Q: A tyrosine, able both to pack and to hydrogen-bond, stands out in the loops of this site on low molecular weight phosphotyrosine protein phosphatase.

The target is: MSEKKRVLMVCLGNICRSPIAEAVFRNEMNKRGLQHQWEVDSAALIGYHTGKIPDNRALSTLKENGITNYSHRARQIEQTDFDKYDWIFGMDHENIKNLKQLKPKNSQAKVELLGSYNSSGDPIIRDPYYDYNSVGFQRVYEQCLASVTAFLNKYSS

The starting design, a 67-residue minibinder, is: QHPSLPVLRVASQIMANILKSPKHAGRPSPEEFAGMVEYLKEKVAELEKAGKDIDTSEAKEFLASLQ

How do they meet?

A: That tyrosine is the target's Tyr48, met by Glu32, Met36 and Tyr39 of the binder's second helix. The first helix lays Val7 and Val10 against target Leu102, and Ile14 against target Leu45, Ile46 and Asn98. All structures and effects on binding here are computed from a model's view of the interface, not measured. Each step is compared with the incumbent, the best design so far.

Q: Does V10I+I14V+M15R+M36A enhance binding?

A: No, it is predicted to reduce binding sharply. Binder Val10, Ile14 and Met36 all normally rest on the target, while Met15 only brushes its Ile46. The variant cannot be placed reliably. Shrinking residues 14 and 36 may strip away hydrophobic contact, but no single edit can be blamed.

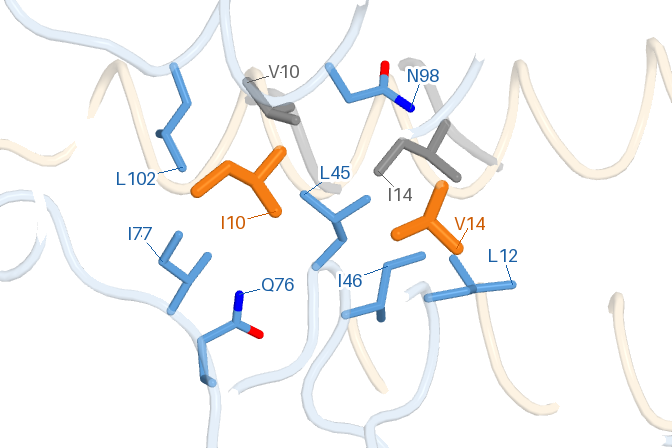
V10I and I14V laid onto the earlier pose, old side chains gray and new ones orange, with target residues including Ile46 and Leu102 in blue. The close-ups each come from a single predicted structure, whose polar contacts are dashed; the text counts only contacts that most of the models share.

Q: If P6S were made, would you call the result a stronger or weaker binder?

A: Weaker, by prediction. Pro6 in the binder's first helix sits against target Gln79, whereas serine only grazes target Gln79 and Leu102. The proline ring probably offers a surface that the small polar side chain lacks.

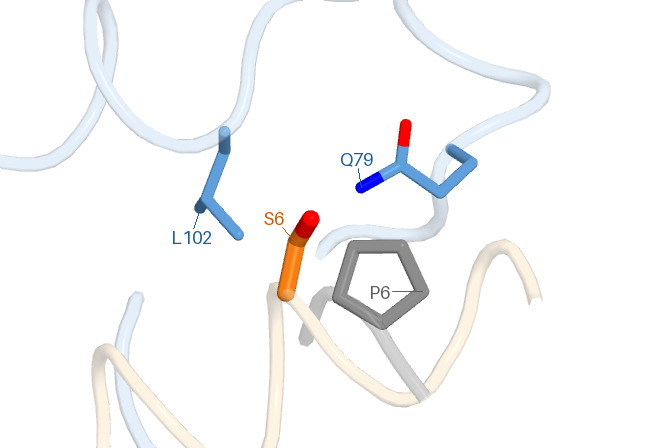
P6S beside target Gln79 and Leu102.

Q: Assume V10L+S29D+E32Y+K41Q were introduced. Is binding predicted to drop?

A: Yes, predicted to drop steeply. Binder Tyr32 lies against target Tyr48, His49 and Tyr129 without the hydrogen bonds glutamate makes to them, and the binder's loop loses its backbone bond from position 29 to target Tyr130. Binder Leu10 still reaches target Leu102, and position 41 stays clear. The polar losses may explain the drop, though none is isolated.

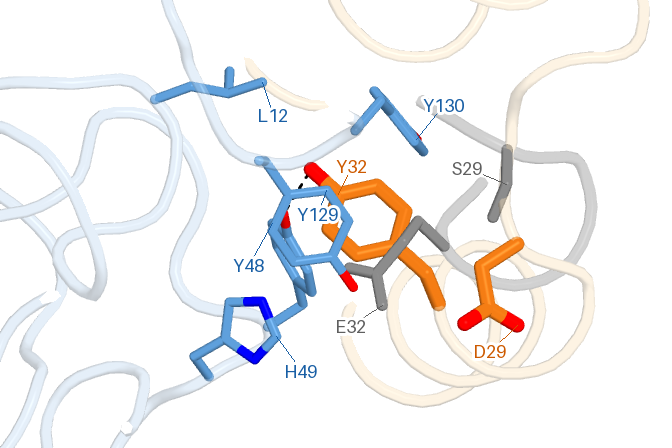
E32Y and S29D with target Tyr48, His49, Tyr129 and Tyr130.

Q: Rate P3R as an edit to the binder.

A: Harmful to predicted binding. Pro3, in the loop before the binder's first helix, skims target Gln79, and arginine finds no lasting partner. So small a contact change does not explain the loss.

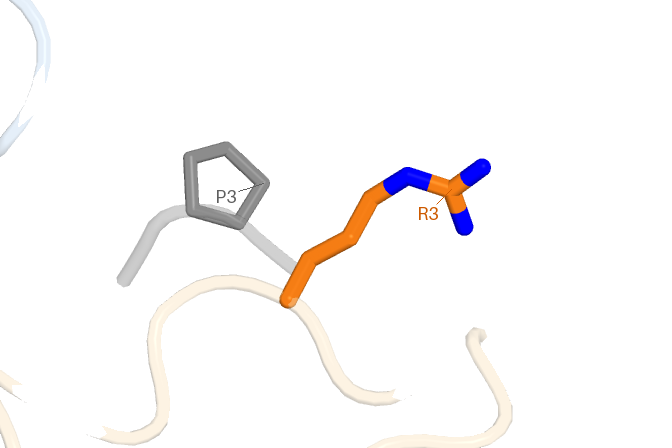
P3R, with no target residue close enough to draw.

Q: Does Y39F enhance binding?

A: No, modelled binding is essentially unaltered, so the incumbent stays. Phenylalanine keeps the packing against target Ile46, Gly47 and Tyr48, and touches target Gln76 instead of hydrogen-bonding to it. The ring seems to matter more than the hydroxyl.

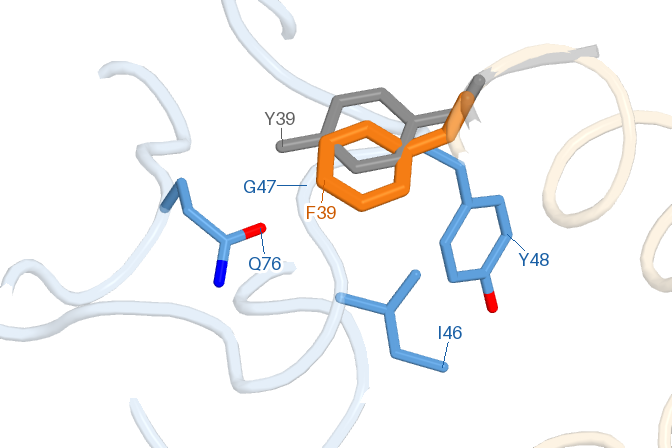
Y39F with target Ile46, Gly47, Tyr48 and Gln76.

Q: With Q13T+R27F+S29V+Y39H, is the binder stronger or weaker?

A: Far weaker in the prediction, with no dependable placement. In the incumbent, Gln13, the Ser29 backbone and Tyr39 hydrogen-bond to target Gln101, Tyr130 and Gln76 respectively, and binder Arg27 just reaches that Tyr130. Histidine's smaller, more polar ring may pack poorly at 39, but the other edits could be responsible.

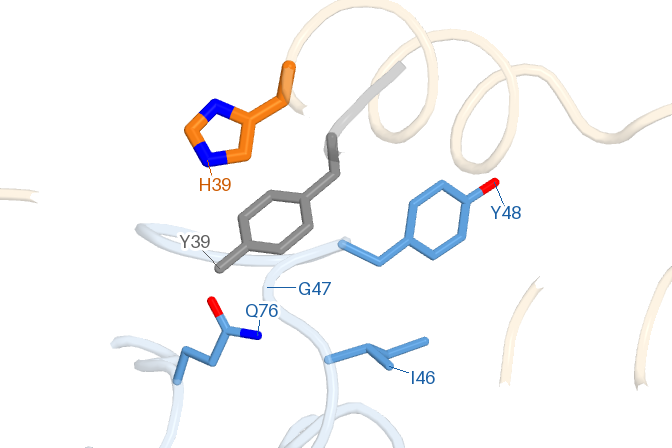
Y39H with target Ile46, Gly47, Tyr48 and Gln76.

Q: Assume M36E were introduced. Does predicted binding drop?

A: Yes, it is predicted to plunge. Binder Met36 nestles among target Leu12, Ile46 and Tyr48, and with glutamate no trustworthy arrangement emerges. Burying a charge among these largely nonpolar neighbours is probably too costly.

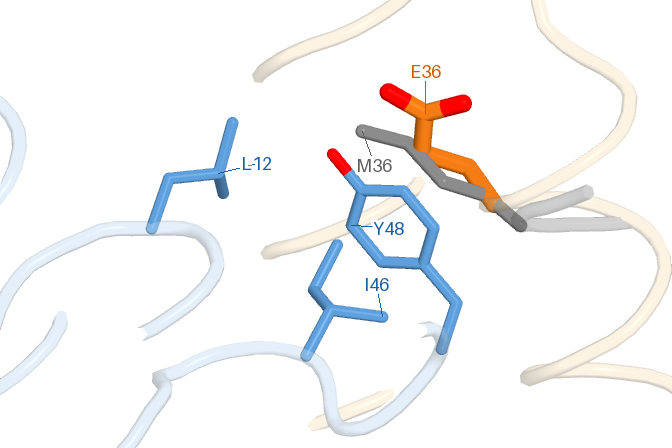
M36E laid onto the earlier pose, with target Leu12, Ile46 and Tyr48.

Q: How would you rate P3K+I14L+E32Y+M36P?

A: Very harmful to expected binding, leaving the complex uncertain. Besides peripheral Pro3, this replaces the binder's packing residues Ile14 and Met36 and its hydrogen-bonding Glu32. Proline could also distort the second helix, though the effects cannot be separated.

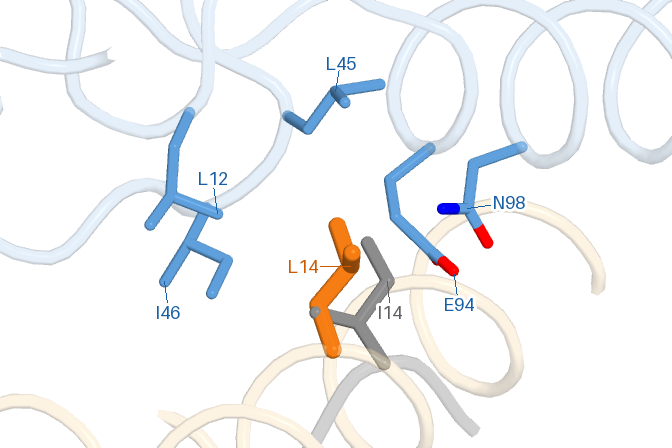
I14L with target Leu12, Leu45, Ile46, Glu94 and Asn98.

Q: Does P3V enhance binding?

A: Yes, it is predicted to enhance binding, and this variant becomes the incumbent. The binder's faint contact at position 3 shifts from target Gln79 to Gln76, which hardly accounts for the gain. Since arginine fares worse here, simply removing proline seems insufficient, and a compact nonpolar replacement may suit the spot.

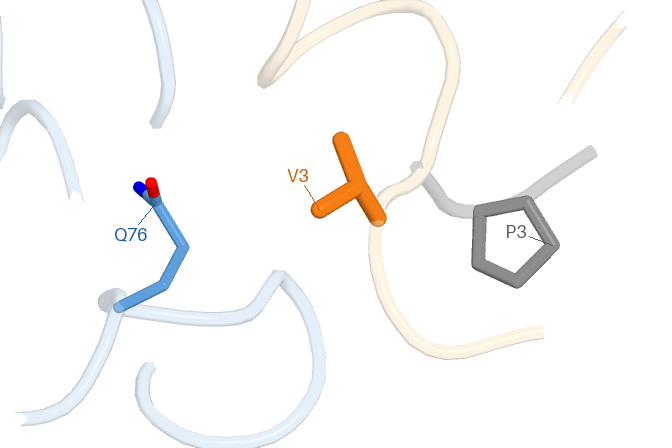
P3V near target Gln76, with the old binder laid onto the new pose.

Q: If I18M were added, would the binder be stronger or weaker?

A: Neither; predicted binding is comparable, and the edit is set aside. In the binder's first helix, Ile18 has no persistent contact, while methionine reaches target Leu12. Binder Met36 lets go of that same leucine, so the changes may cancel.

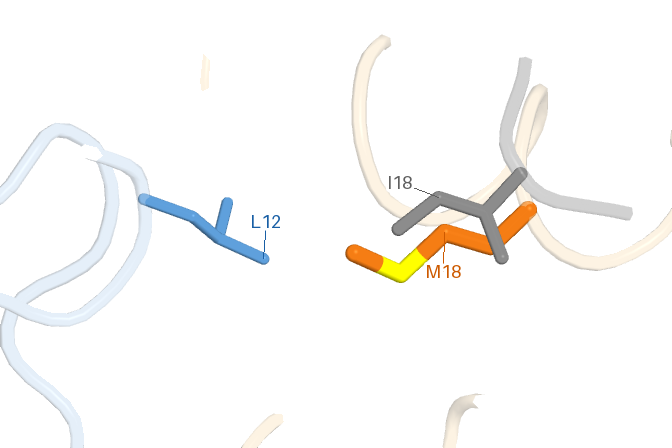
I18M beside target Leu12.

Q: Suppose the next step is S4L+V7T+R27V+M36I. Is binding predicted to drop?

A: Yes, a large drop is predicted, and the new contacts cannot be read reliably. The binder's loop residues Ser4 and Arg27 are marginal, but its Val7 rests on target Gln76 and Leu102, and its Met36 on target Leu12 and Tyr48. A hydroxyl at 7 or branching at 36 could upset that fit.

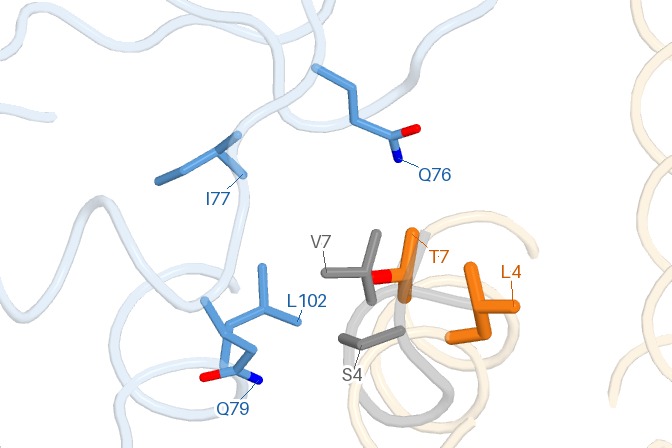
V7T and S4L with target Gln76, Ile77, Gln79 and Leu102.

Q: Rate I14V by itself.

A: Harmful, most likely, to computed binding. Valine still meets target Ile46 and Asn98 but loses target Leu45. Isoleucine's extra carbon apparently helps the first helix span this patch.

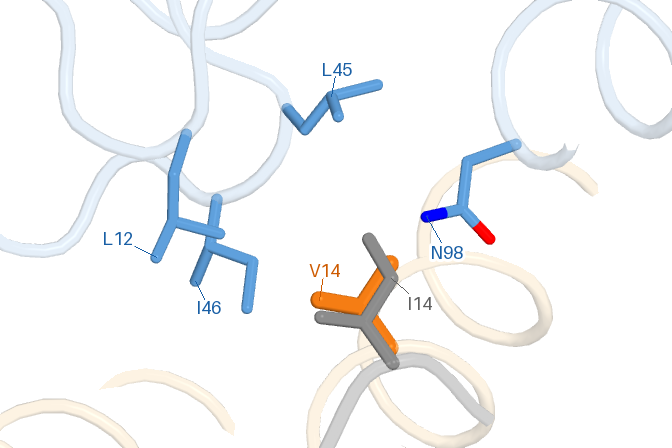
I14V with target Leu12, Leu45, Ile46 and Asn98.

Q: Does S21R enhance binding?

A: No, predicted binding stays about level, and the incumbent stands. Ser21, in a binder loop, has no stable partner, whereas arginine forms a salt bridge with target Glu94. Possibly offsetting that, binder Ser29 loses its backbone bond to target Tyr130, and binder Met36 leaves target Leu12.

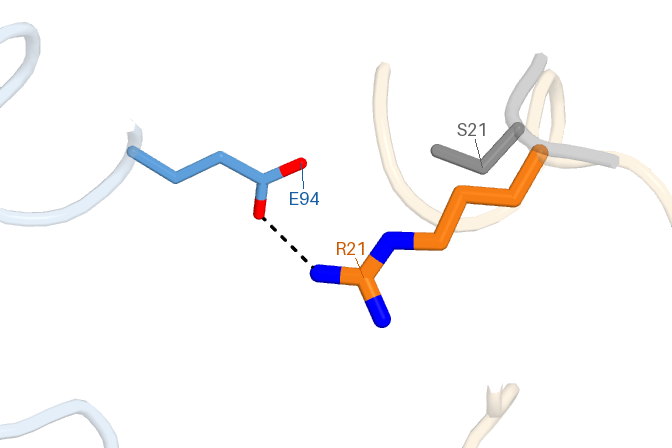
S21R beside target Glu94.

Q: Would E32N make a stronger or weaker binder?

A: Weaker, as modelled. Binder Glu32 hydrogen-bonds to target Tyr48, His49 and Tyr129, while asparagine bonds to target Tyr129 and Tyr130 and merely leans on Tyr48. Glutamate's reach and negative charge probably suit this cluster of hydrogen-bond donors better.

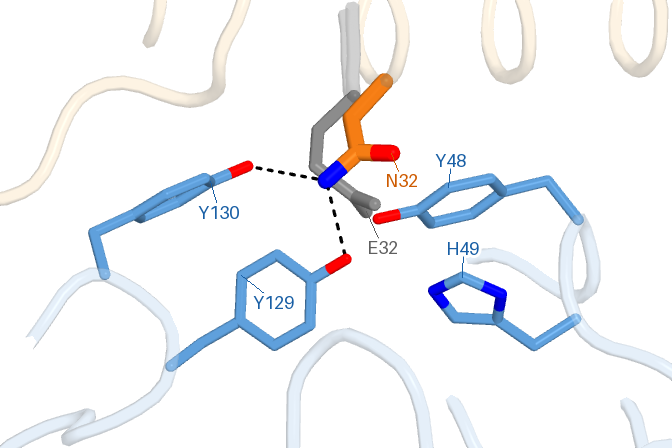
E32N with target Tyr48, His49, Tyr129 and Tyr130.

Q: Assume S29N were introduced. Is binding expected to drop?

A: Yes, it is expected to fall a long way. Binder Ser29 lies against target Tyr130 and bonds to it through the backbone, but asparagine scarcely reaches it. Binder Glu32 also loses its bond to target His49, and binder Met36 its contact with target Leu12. A larger residue may displace the loop and adjoining helix.

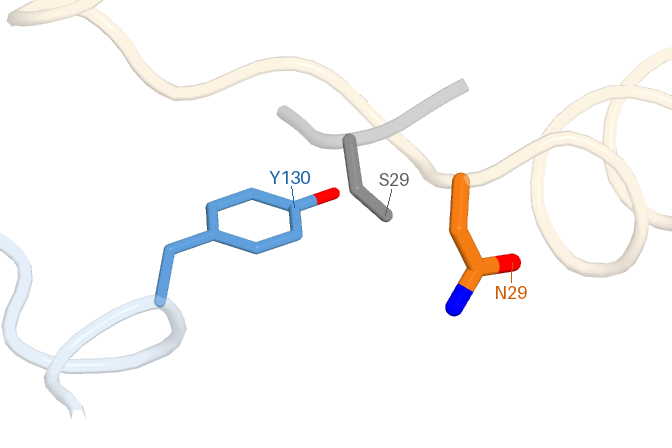
S29N beside target Tyr130.

Q: Rate P6A+S12L+Q13R+E32Y.

A: Very harmful, the prediction says. Binder Ala6 still meets target Gln79, and binder position 12 stays off the target. Binder Arg13 keeps the bond to target Gln101 but approaches the target's likewise positive Lys97. Binder Tyr32 bonds to target His49 but no longer to target Tyr48 or Tyr129. Repulsion and lost bonds may outweigh extra packing by binder Ile14 and Met36.

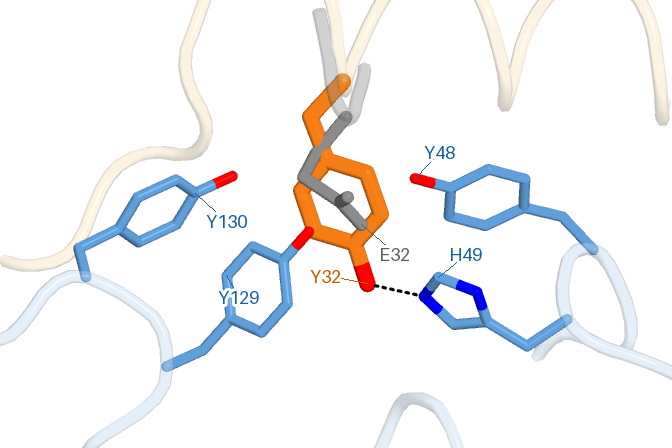
E32Y with target Tyr48, His49, Tyr129 and Tyr130.

Q: Does A45E enhance binding?

A: No, computed binding is much the same, and the edit is not kept. Neither alanine nor glutamate at this second-helix position engages the target, so the added charge presumably faces solvent.

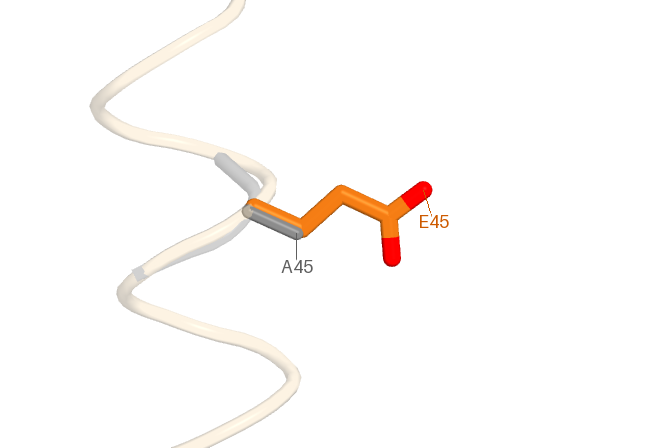
A45E, with no target residue near enough to show.

Q: If E32H were made, would the result be stronger or weaker?

A: Predicted to be weaker. Histidine keeps the hydrogen bond to target Tyr129 but not those to target Tyr48 and His49. Elsewhere in the binder, Ala11, Met15 and Ile18 gain packing, Gln13 and Ser29 lose hydrogen bonds, and Met36 parts from target Leu12. The added packing apparently cannot make up for the carboxylate.

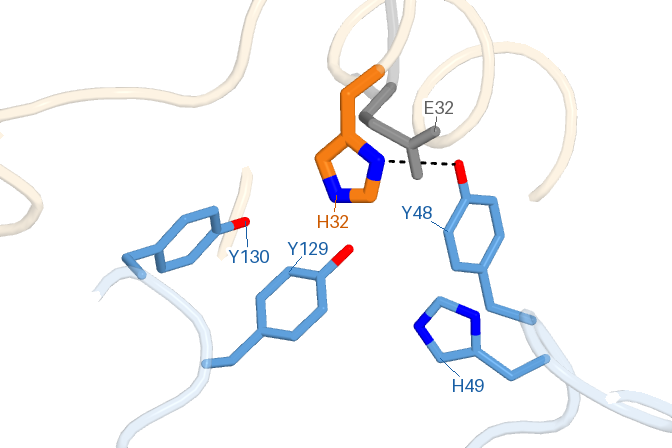
E32H with target Tyr48, His49, Tyr129 and Tyr130, the old binder laid onto the new pose.

Q: Assume H2P+I18M+S21R+G51N were introduced. Is binding predicted to drop?

A: No, it's predicted to rise, making this the incumbent. Binder Met18 reaches target Leu12 and binder Arg21 pairs with target Glu94, where the old residues have no lasting contact. In the binder's loops, Pro2 gives up a glancing touch on target Glu78, and position 51 remains uninvolved.

Binder Met15 also settles on target Ile46, and binder Tyr39 bonds to the backbone of target Gly47, while binder Gln13, Ser29 and Glu32 lose bonds to target Gln101, Tyr130 and Tyr48 respectively. I18M and S21R are each neutral alone, so they may cooperate, or H2P and G51N may contribute.

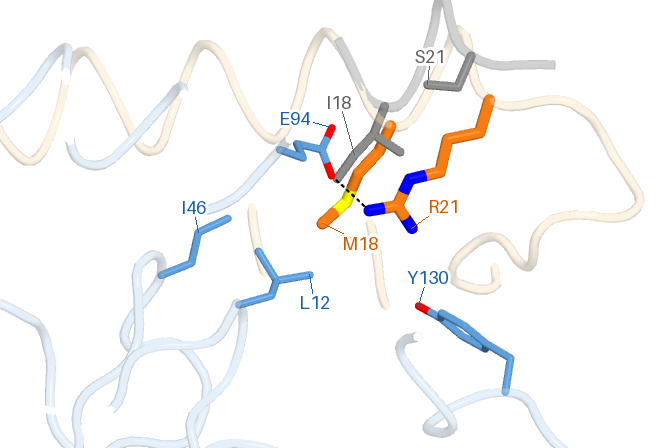
I18M and S21R with target Leu12, Ile46, Glu94 and Tyr130.

Q: Which design is best overall?

A: The one carrying H2P+P3V+I18M+S21R+G51N. It is predicted to bind far better than the start, with a confidently modelled interface.

Its sequence is: QPVSLPVLRVASQIMANMLKRPKHAGRPSPEEFAGMVEYLKEKVAELEKANKDIDTSEAKEFLASLQ

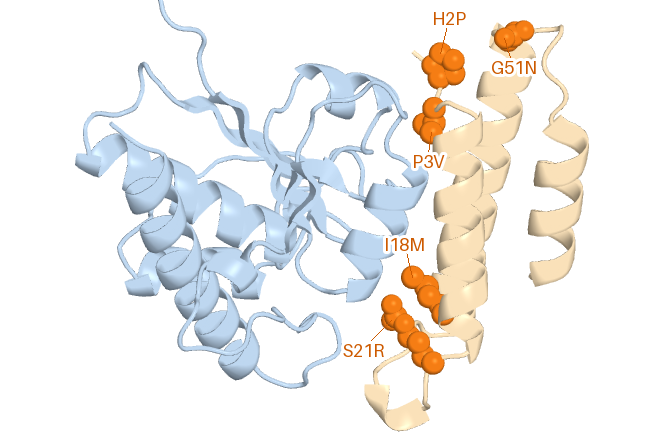
The whole final complex, target pale blue and binder pale orange, with side chains that differ from the start as orange spheres.

Q: So what does this target want from a binder?

A: The predictions favor a hydrophobic centre over target Leu45, Ile46 and Tyr48: isoleucine rather than valine at binder position 14, methionine at 36, and tyrosine or phenylalanine at 39. Beside it, they favor glutamate at 32 facing target Tyr129, and a small serine at 29, although the hydrogen bonds at both positions vary between designs.

Near target Gln76 and Gln79, they favor the binder's Val3 and Pro6. Its valines at 7 and 10 cover target Leu102, though neither is tested alone. Binder Met18 and Arg21 reach target Leu12 and Glu94, with a predicted gain only as part of the combined edit.

They weigh against a negative charge at 36, arginine at 3, serine at 6, asparagine at 29, and asparagine or histidine at 32. Tyrosine at 32 is also suspect, though it appears only alongside other edits.